A proline at the start of a short helix marks one edge of the binding site on this target, a DUF169 domain-containing protein from Actinomycetes. Much of the nearby surface is glycine and alanine, with several acidic side chains. The structures and outcomes here all come from computation, and none has been checked by experiment.

Target sequence: MRELADRLTSVLDLTFPPVALRFTTTAPADVPPPARPLPSACAMWREAERRTFYAPAGDHHGCPVGTMVMGFPVDEVGDRLGEVVTAMAACGYLSPEEAAAIPSVGRASSGIVYGPLADAGDTPDVVLLWVNAKQAMLLTEADGTAAWTAPPATVSGRPGCTALPLALQGGRPATSLGCIGMRTFTGIPDHLMLVAVPGAALRGFTDDVERLAAANDSMLALYSAMTP

Starting minibinder, 79 residues: MRRRGGSSSEAKSNPRRRRRILLRVFQRLLRKLEKLRDDLDDDEGDKKKKEILDKLIRAIREIINALERRTRDDDDDDR

Structure prediction before any mutation:
């Protein structure tokens, strides 16, 4: 995976390294825990920029919504999930219909291996990229969602971690503007957004991004000659 | 008699079963909130707490209704 991580980082000039997630049914024997307790799955994404670690389902319970979205058992977060979602609905943050329909990763797992894509062995389940608007422009051109004849695109939002199950369900990249919880837990700069890429699509997507980057460089030269 | 194997595995991967577990979570929370609301005195000191609890109870009843509608749709699809 180091080749693909280096290619993506170079072609996009990424501020933060790509992160890889692998859902597991057993704890891997040679992967350490996180260096410290982390409050949520999205906080784990930031730690995964620097090191590989394993977090079992229980380590995600600091964010009950994130526990649900990552596909872990919801009865294990008990009344805390009910309390936070009810509070969101009561203050008008989301509708009851939205609360009933939040997507989840559909596969059973016991935990997640997080780490830099560059350090991943074989293909991960999901890769995460932090991108600005120009980088997102390129990625959505490469994945075909920003085509001239495309219907209006949608982006995922709250909760920001739903980008992961949506990418897995669709078998293609999912773009999320994030949510206030994600921005709080990650501290990500306001101008960056999240793209989740299914591991199965990663090589083809990287090839397409590089091809579209070369085409965009040609158009940049053309349009620059047209402007004062 | 199955001891425990079906409920844990099935709950992790089955969207219909996950909705039923969520429904029970919210129903339990509703009962707790209704008890707290019923335990409040009529004095002025409890007015803000009553208003907060009434908003929470209303919201959770609507979430339960939404989950029940989706559960009925699942059952109808099985016919």
């Amino acid at each position: 995976m180091r080749e693909l991580a280096d290619r993506l980082t170079s072609v996009l000039d990424l501020t933060f390294p790509p992160v890889a997630l692998r859902f597991t049914t057993t704890a891997p024997a040679d992967v350490p825990p996180p260096a410290r307790p982390l409050p949520s799955a999205c906080a784990m994404w930031r730690e995964a920029e620097r090191r590989t670690f394993y977090a079992p389902a229980g380590d995600h319970h600091g964010c009950p919504v994130g526990t649900m979205v990552m596909g872990f058992p919801v009865d294990e977060v008990g009344d805390r999930l009910g309390e936070v979602v009810t509070a969101m609905a009561a203050c008008g943050y989301l509708s009851p219909e939205e609360a009933a329909a939040i997507p989840s990763v559909g596969r059973a797992s016991s935990g997640i291996v997080y780490g830099p894509l560059a350090d991943a062995g074989d293909t991960p389940d999901v890769v995460l990229l932090w991108v600005n608007a120009k980088q997102a422009m390129l990625l959505t051109e490469a994945d075909g969602t920003a085509a001239w004849t495309a219907p209006p695109a949608t982006v995922s939002g709250r909760p920001g971690c739903t980008a992961l199950p949506l990418a897995l369900q669709g078998g293609r990249p999912a773009t999320s503007l994030g949510c206030i919880g994600m921005r709080t837990f990650t501290g990500i700069p306001d101008h960056l957004m999240l793209v989740a890429v299914p591991g199965a699509a990663l090589r083809g997507f990287t090839d397409d991004v590089e091809r579209l980057a070369a085409a965009n460089d040609s158009m940049l030269a053309l349009y620059s000659a047209m402007t004062p | 008699m199955r001891r425990r194997g079906g409920s844990s595995s099935e709950a992790k991967s089955n969207p219909r079963r996950r909705r039923r577990i969520l429904l029970r979570v919210f129903q339990r929370l509703l009962r707790k909130l209704e008890k707290l609301r019923d335990d409040l005195d009529d004095d002025e000191g409890d007015k803000k707490k009553k208003e907060i609890l009434d908003k929470l109870i209303r919201a959770i009843r609507e979430i339960i209704n939404a989950l029940e509608r989706r559960t009925r749709d699942d059952d109808d699809d099985d016919r």

The binder's first helix lays Leu22, Val25, Phe26 and Leu29 across the target's Met68 and its Gly78 to Val85 stretch. The second helix runs from the target's Thr86 past that proline, Pro96, to Ala101. Binder Arg28 and Arg69 form salt bridges with target Asp79 and Glu97, respectively. Each round modifies the best design so far and is judged against it.

Round 1: E62W

E62W is expected to reduce affinity sharply. Glu62, in the second helix, rests against the target's Pro96, whereas the tryptophan variant cannot be placed reliably on the target. The indole may be too bulky here, though there are no trustworthy contacts to confirm that. Glu62 stays.

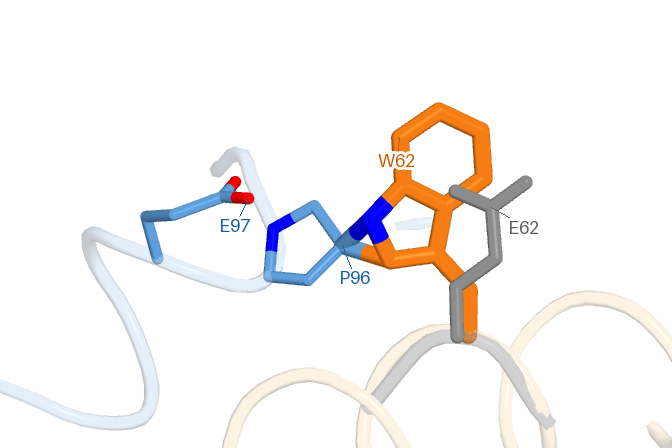
E62W beside target Pro96 and Glu97, with the old side chain gray, the new one orange and the target's residues blue. In every panel, a dashed line is a polar contact in that particular model; only those that persist from model to model count as bonds in the text.

Round 2: V25I

The predicted effect of V25I is positive. Both side chains reach from the first helix to the target's Gly78. Glycine leaves room above the backbone, and isoleucine's extra carbon plausibly fills it better. Ile25 is carried forward.

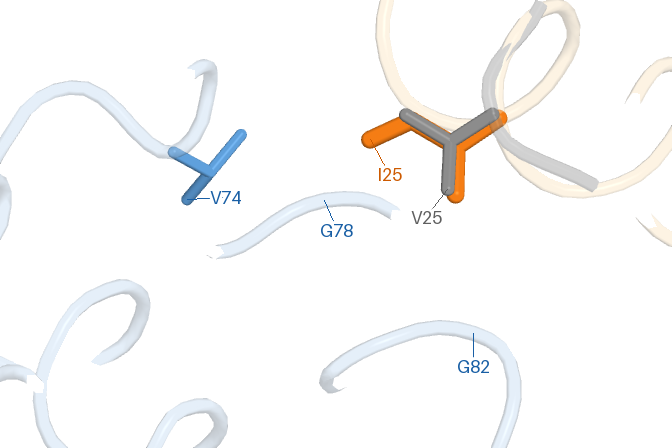
V25I with target Val74, Gly78 and Gly82.

Round 3: G6P and L29E

Together, G6P and L29E leave predicted affinity about the same. Position 6 is in a loop and makes no lasting contact either way. Glu29 keeps leucine's packing on target Gly82 and Glu83 but brings two negative charges close together. A new salt bridge from binder Lys32 to that same Glu83 may compensate. Neither replacement is kept.

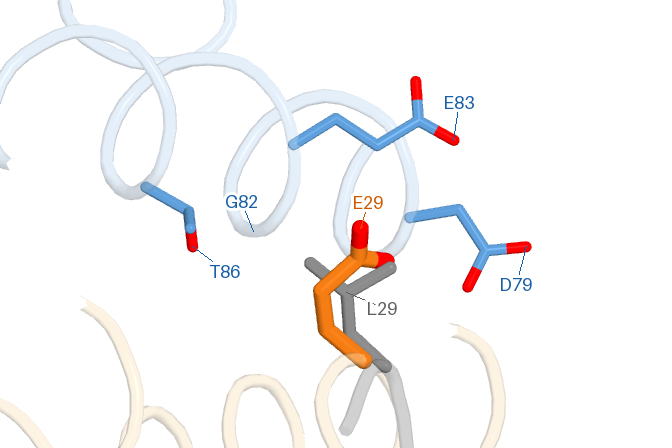
L29E with target Asp79, Gly82, Glu83 and Thr86.

Round 4: A11I

A11I has a neutral predicted effect. Ala11, early in the first helix, only grazes target Arg107 and Ala108. Ile11 hydrogen-bonds to the latter, but backbone to backbone, which needs no larger side chain. Ala11 remains.

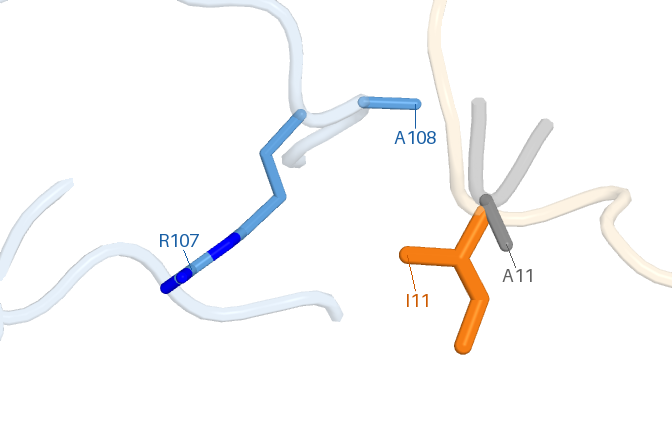
A11I near target Arg107 and Ala108.

Round 5: R4H and L67F

With R4H and L67F, affinity is expected to hold steady. Loop residue 4 loses a faint contact with target Asp75. In the second helix, Phe67 covers target Ala99 as well as the Ala100 that leucine reaches, and binder Ala66 meets target Pro96. The ring seems to fit without an evident advantage, and the pair is dropped.

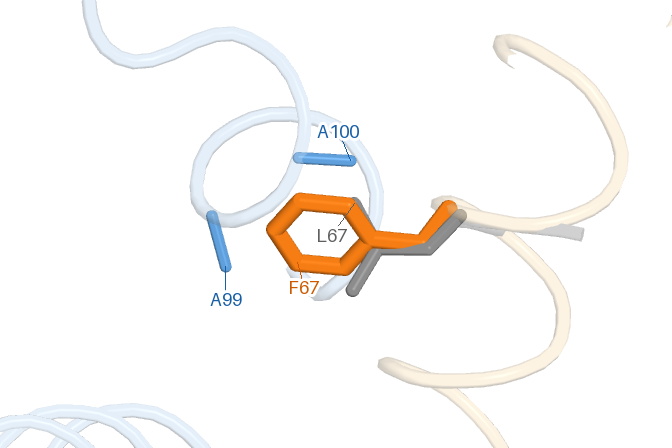
L67F over target Ala99 and Ala100.

Round 6: R18Y and K32H

R18Y and K32H, both in the first helix, make little predicted difference. Arg18 hydrogen-bonds to target Ser104; Tyr18 instead lies against target Met68, Gly71, Val74 and Ser104 and bonds to the backbone of Gly71 and Phe72. His32 gives up lysine's salt bridge to target Asp79. The binder also shifts, bringing its Asn14 and Arg17 onto the target's loops. Gains and losses may cancel, and neither replacement is retained.

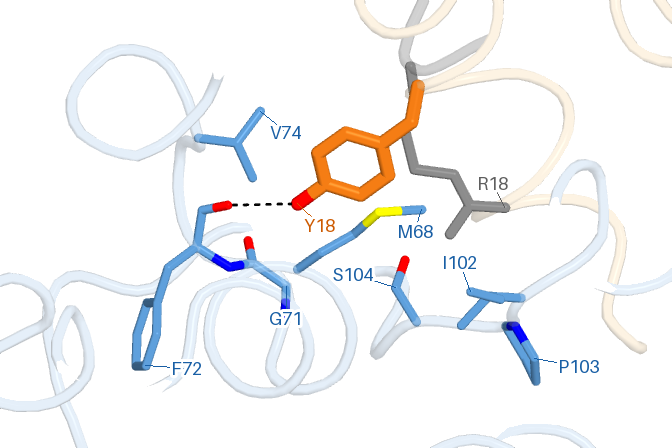
R18Y with target Met68, Gly71, Phe72, Val74 and Ser104.

Round 7: R4E

R4E is not expected to alter affinity appreciably. Arginine only brushes target Asp75, and glutamate finds no stable partner. Indifference to a charge reversal suggests that this loop position contributes little. Arg4 stays.

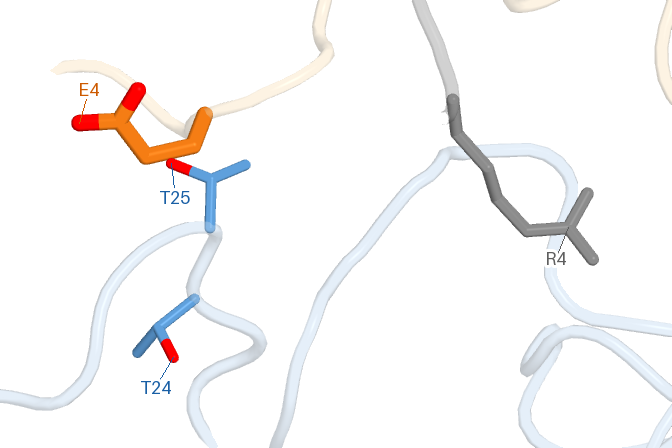
R4E near target Thr24 and Thr25, with the old binder overlaid on the new pose.

Round 8: N14F and L56K

N14F with L56K is expected to enhance affinity. Asn14 has no regular partner, but Phe14 extends the first helix's footprint onto target Gly71, Gly106, Arg107 and Ala108. Glycine-containing loops can let a flat ring settle close to the backbone. Binder Arg18 also gains packing on target Met68 and Gly71 and a hydrogen bond to the Met68 backbone.

In the second helix, Lys56 keeps leucine's contact with target Thr86, presumably through its hydrocarbon stem. Phe14 looks the likelier contributor, but neither replacement is tested alone. Both are carried forward.

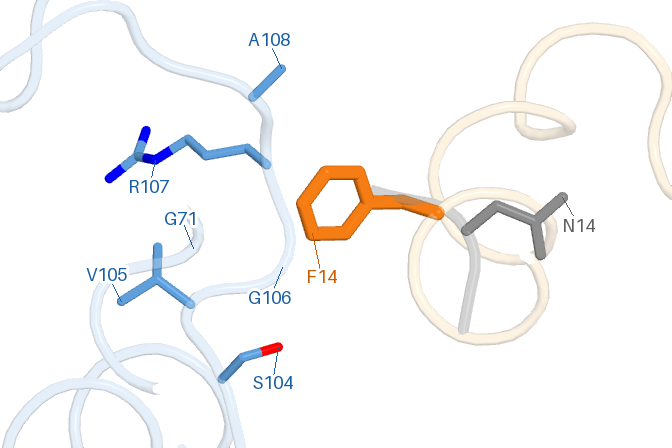
N14F with target Gly71 and the Ser104 to Ala108 stretch.

Round 9: L29E

On its own, L29E is neutral for predicted affinity. Glutamate again takes over leucine's contacts with target Gly82 and Glu83, close to the latter's negative charge, while binder Arg70 loses touch with target Ala100. The position apparently tolerates an acid, but Leu29 stays in the best design so far.

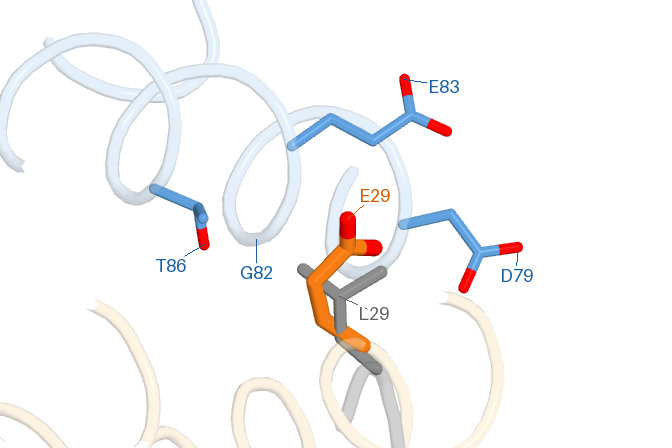
L29E beside target Asp79, Gly82, Glu83 and Thr86.

Round 10: L29E and I60A

For L29E combined with I60A, the predicted effect is positive. Glu29 still sits on target Gly82 and Glu83, now without the close approach of like charges. Ile60, in the second helix, presses on target Thr86, which Ala60 hardly reaches. Binder Lys56 gains target Ala90, while binder Arg18 and Arg70 lose their packing on target Met68 and Ala100, respectively.

Since L29E alone is neutral, the comparison points to I60A, at least alongside Glu29. A smaller side chain may let the helices seat more comfortably. Both replacements are kept.

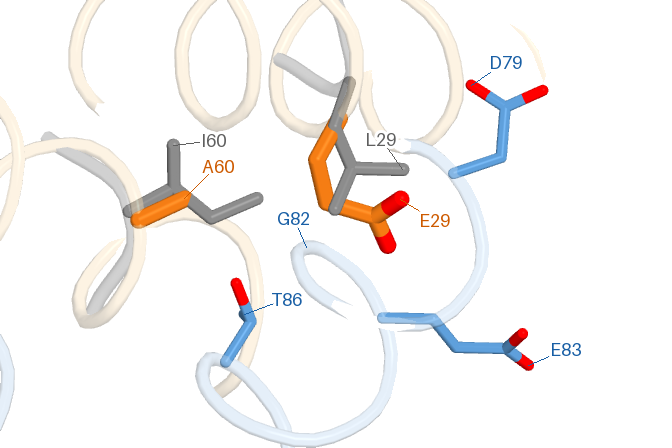
L29E and I60A with target Asp79, Gly82, Glu83 and Thr86.

Round 11: S9R and R18L

S9R plus R18L brings no clear change in predicted affinity. Position 9, in the first helix, stays out of steady contact. Arg18 hydrogen-bonds to target Ser104 and the backbone of Met68 and Phe72, and leucine trades all of this for nonpolar contact with Met68. The exchange looks roughly even, and the pair is not adopted.

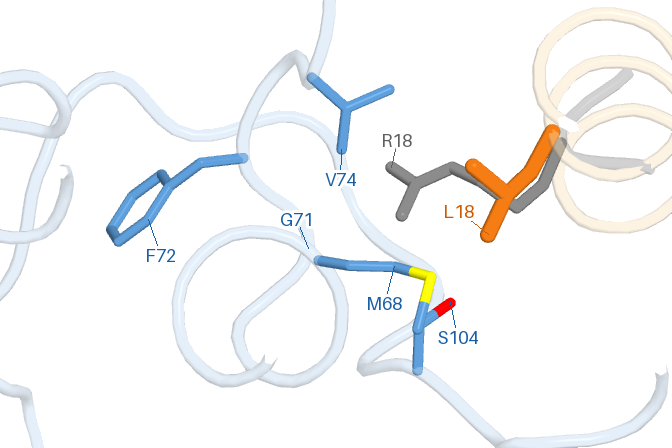
R18L with target Met68, Gly71, Phe72, Val74 and Ser104.

Round 12: K47R

Affinity is expected to stay level with K47R. This second-helix position keeps its charge and engages the target in neither form. Binder Arg18 regains packing on target Met68, with no obvious link to the replacement. Lys47 remains.

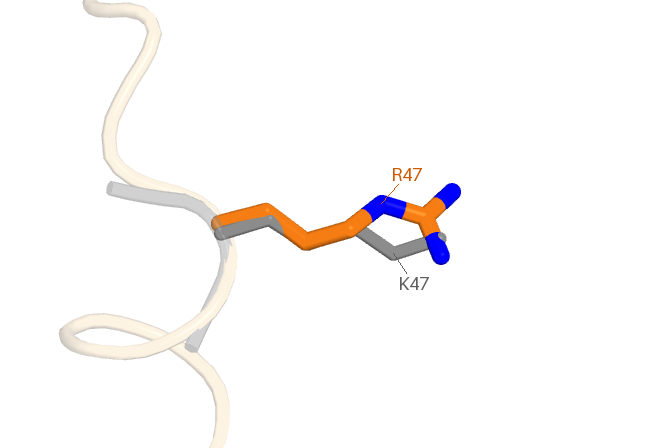
K47R, with no target residue close enough to be drawn.

Round 13: R18L

R18L alone also has a neutral predicted effect. Leucine again swaps arginine's hydrogen bonds for packing on target Met68. Polar bonds carry a cost in displaced water, which may explain why a simple hydrophobic contact can match them. Arg18 is retained.

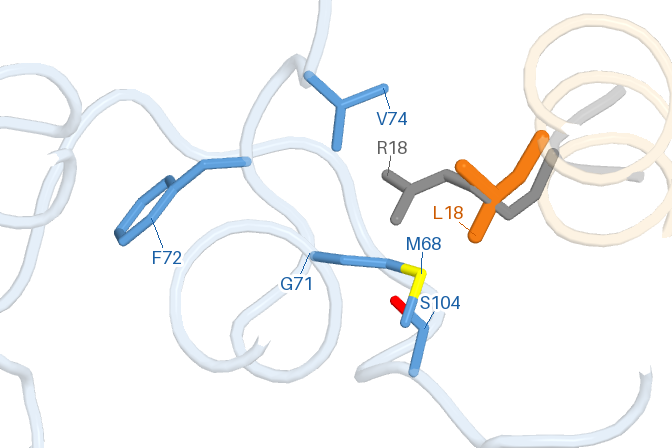
R18L near target Met68, Gly71, Phe72, Val74 and Ser104.

Round 14: G45E

G45E leaves predicted affinity essentially unchanged. It lies in the loop between the helices, away from the target. Binder Arg18 and Arg70 recover their packing on target Met68 and Ala100, contacts that seem to come and go with little consequence. Gly45 stays.

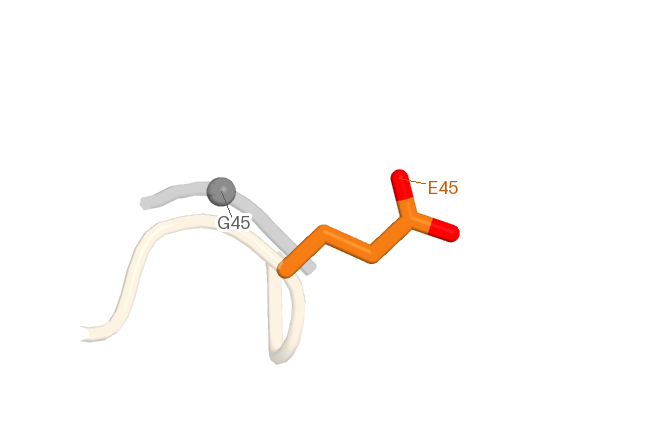
G45E, with no target residue within drawing range.

Round 15: I21T and R24K

The predicted effect of I21T and R24K is negligible. In the first helix, Ile21 skims target Val74, and threonine skims both Val74 and Asp75. Position 24 has no consistent partner as either base. Both appear peripheral, and neither replacement is kept.

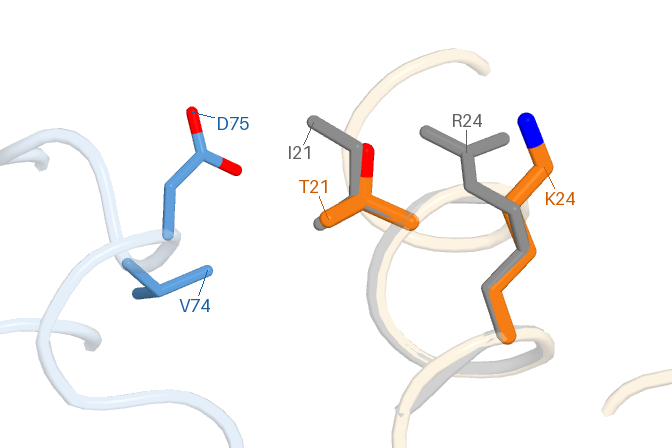
I21T and R24K near target Val74 and Asp75.

Round 16: I25M and F26D

I25M together with F26D is expected to reduce affinity greatly. Met25 keeps isoleucine's contacts with target Val74 and Gly78 and adds Leu81. Phe26 covers target Gly82 and Val85, whereas Asp26 only grazes Gly82 and Thr86. New contacts from binder Arg18, Leu22 and Ile63 do not make up the loss.

Replacing a ring with a short acid over a nonpolar patch, near other acids, is the likelier cause, although the two replacements are not separated. Both are discarded.

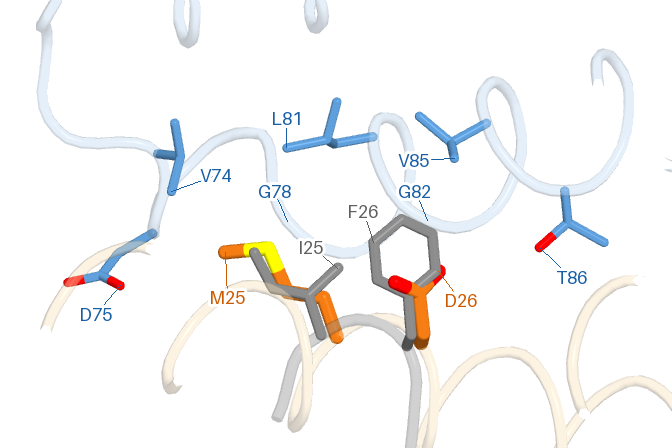
I25M and F26D with target Val74, Gly78, Leu81, Gly82, Val85 and Thr86.

Round 17: M1I and E62L

With M1I and E62L, predicted affinity barely moves. The terminal residue holds no contact either way. Leu62 rests on target Pro96 as glutamate does, and binder Arg70 regains target Ala100. Set beside round 1, this suggests that size matters more than charge at position 62. Neither replacement is adopted.

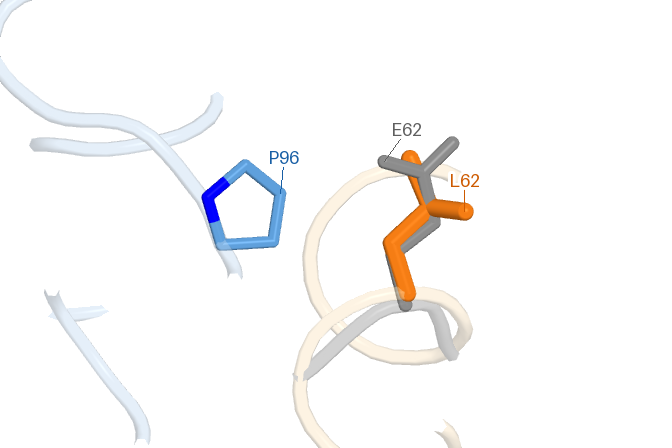
E62L against target Pro96.

What the predictions favor

The best design overall comes from round 10 and carries N14F, V25I, L29E, L56K and I60A. Its interface is modelled with confidence, and its predicted affinity is far above that of the start.

Final sequence: MRRRGGSSSEAKSFPRRRRRILLRIFQRELRKLEKLRDDLDDDEGDKKKKEILDKKIRAAREIINALERRTRDDDDDDR

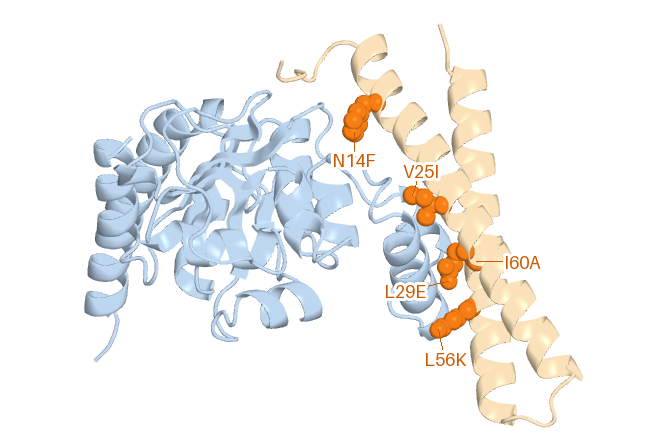
The final complex, with the target pale blue, the binder pale orange and side chains that differ from the start as orange spheres.

On the first helix, the predictions favor nonpolar cover for the target's glycine-rich surface: Phe14 on Gly106 and Arg107, Leu22 on Met68, Ile25 on Val74 and Gly78, and Phe26 on Gly82 and Val85. Binder position 18 accepts either hydrogen bonding or hydrophobic packing, and position 29 accepts leucine or glutamate.

On the second helix, binder Lys56, Ala59, Ile63 and Leu67 cover target Ala89, Ala90, Pro96, Ala99 and Ala100. A small residue is favored at 60, at least with Glu29, and a medium-sized one at 62. Basic residues meet the target's acids, with binder Arg28 and Lys32 on Asp79 and Arg69 and Arg70 on Glu97, though none of these bridges is tested in isolation.

The predictions argue against tryptophan at 62 and against Met25 paired with Asp26, probably because of the aspartate. Replacements in the binder's loops show no predicted benefit.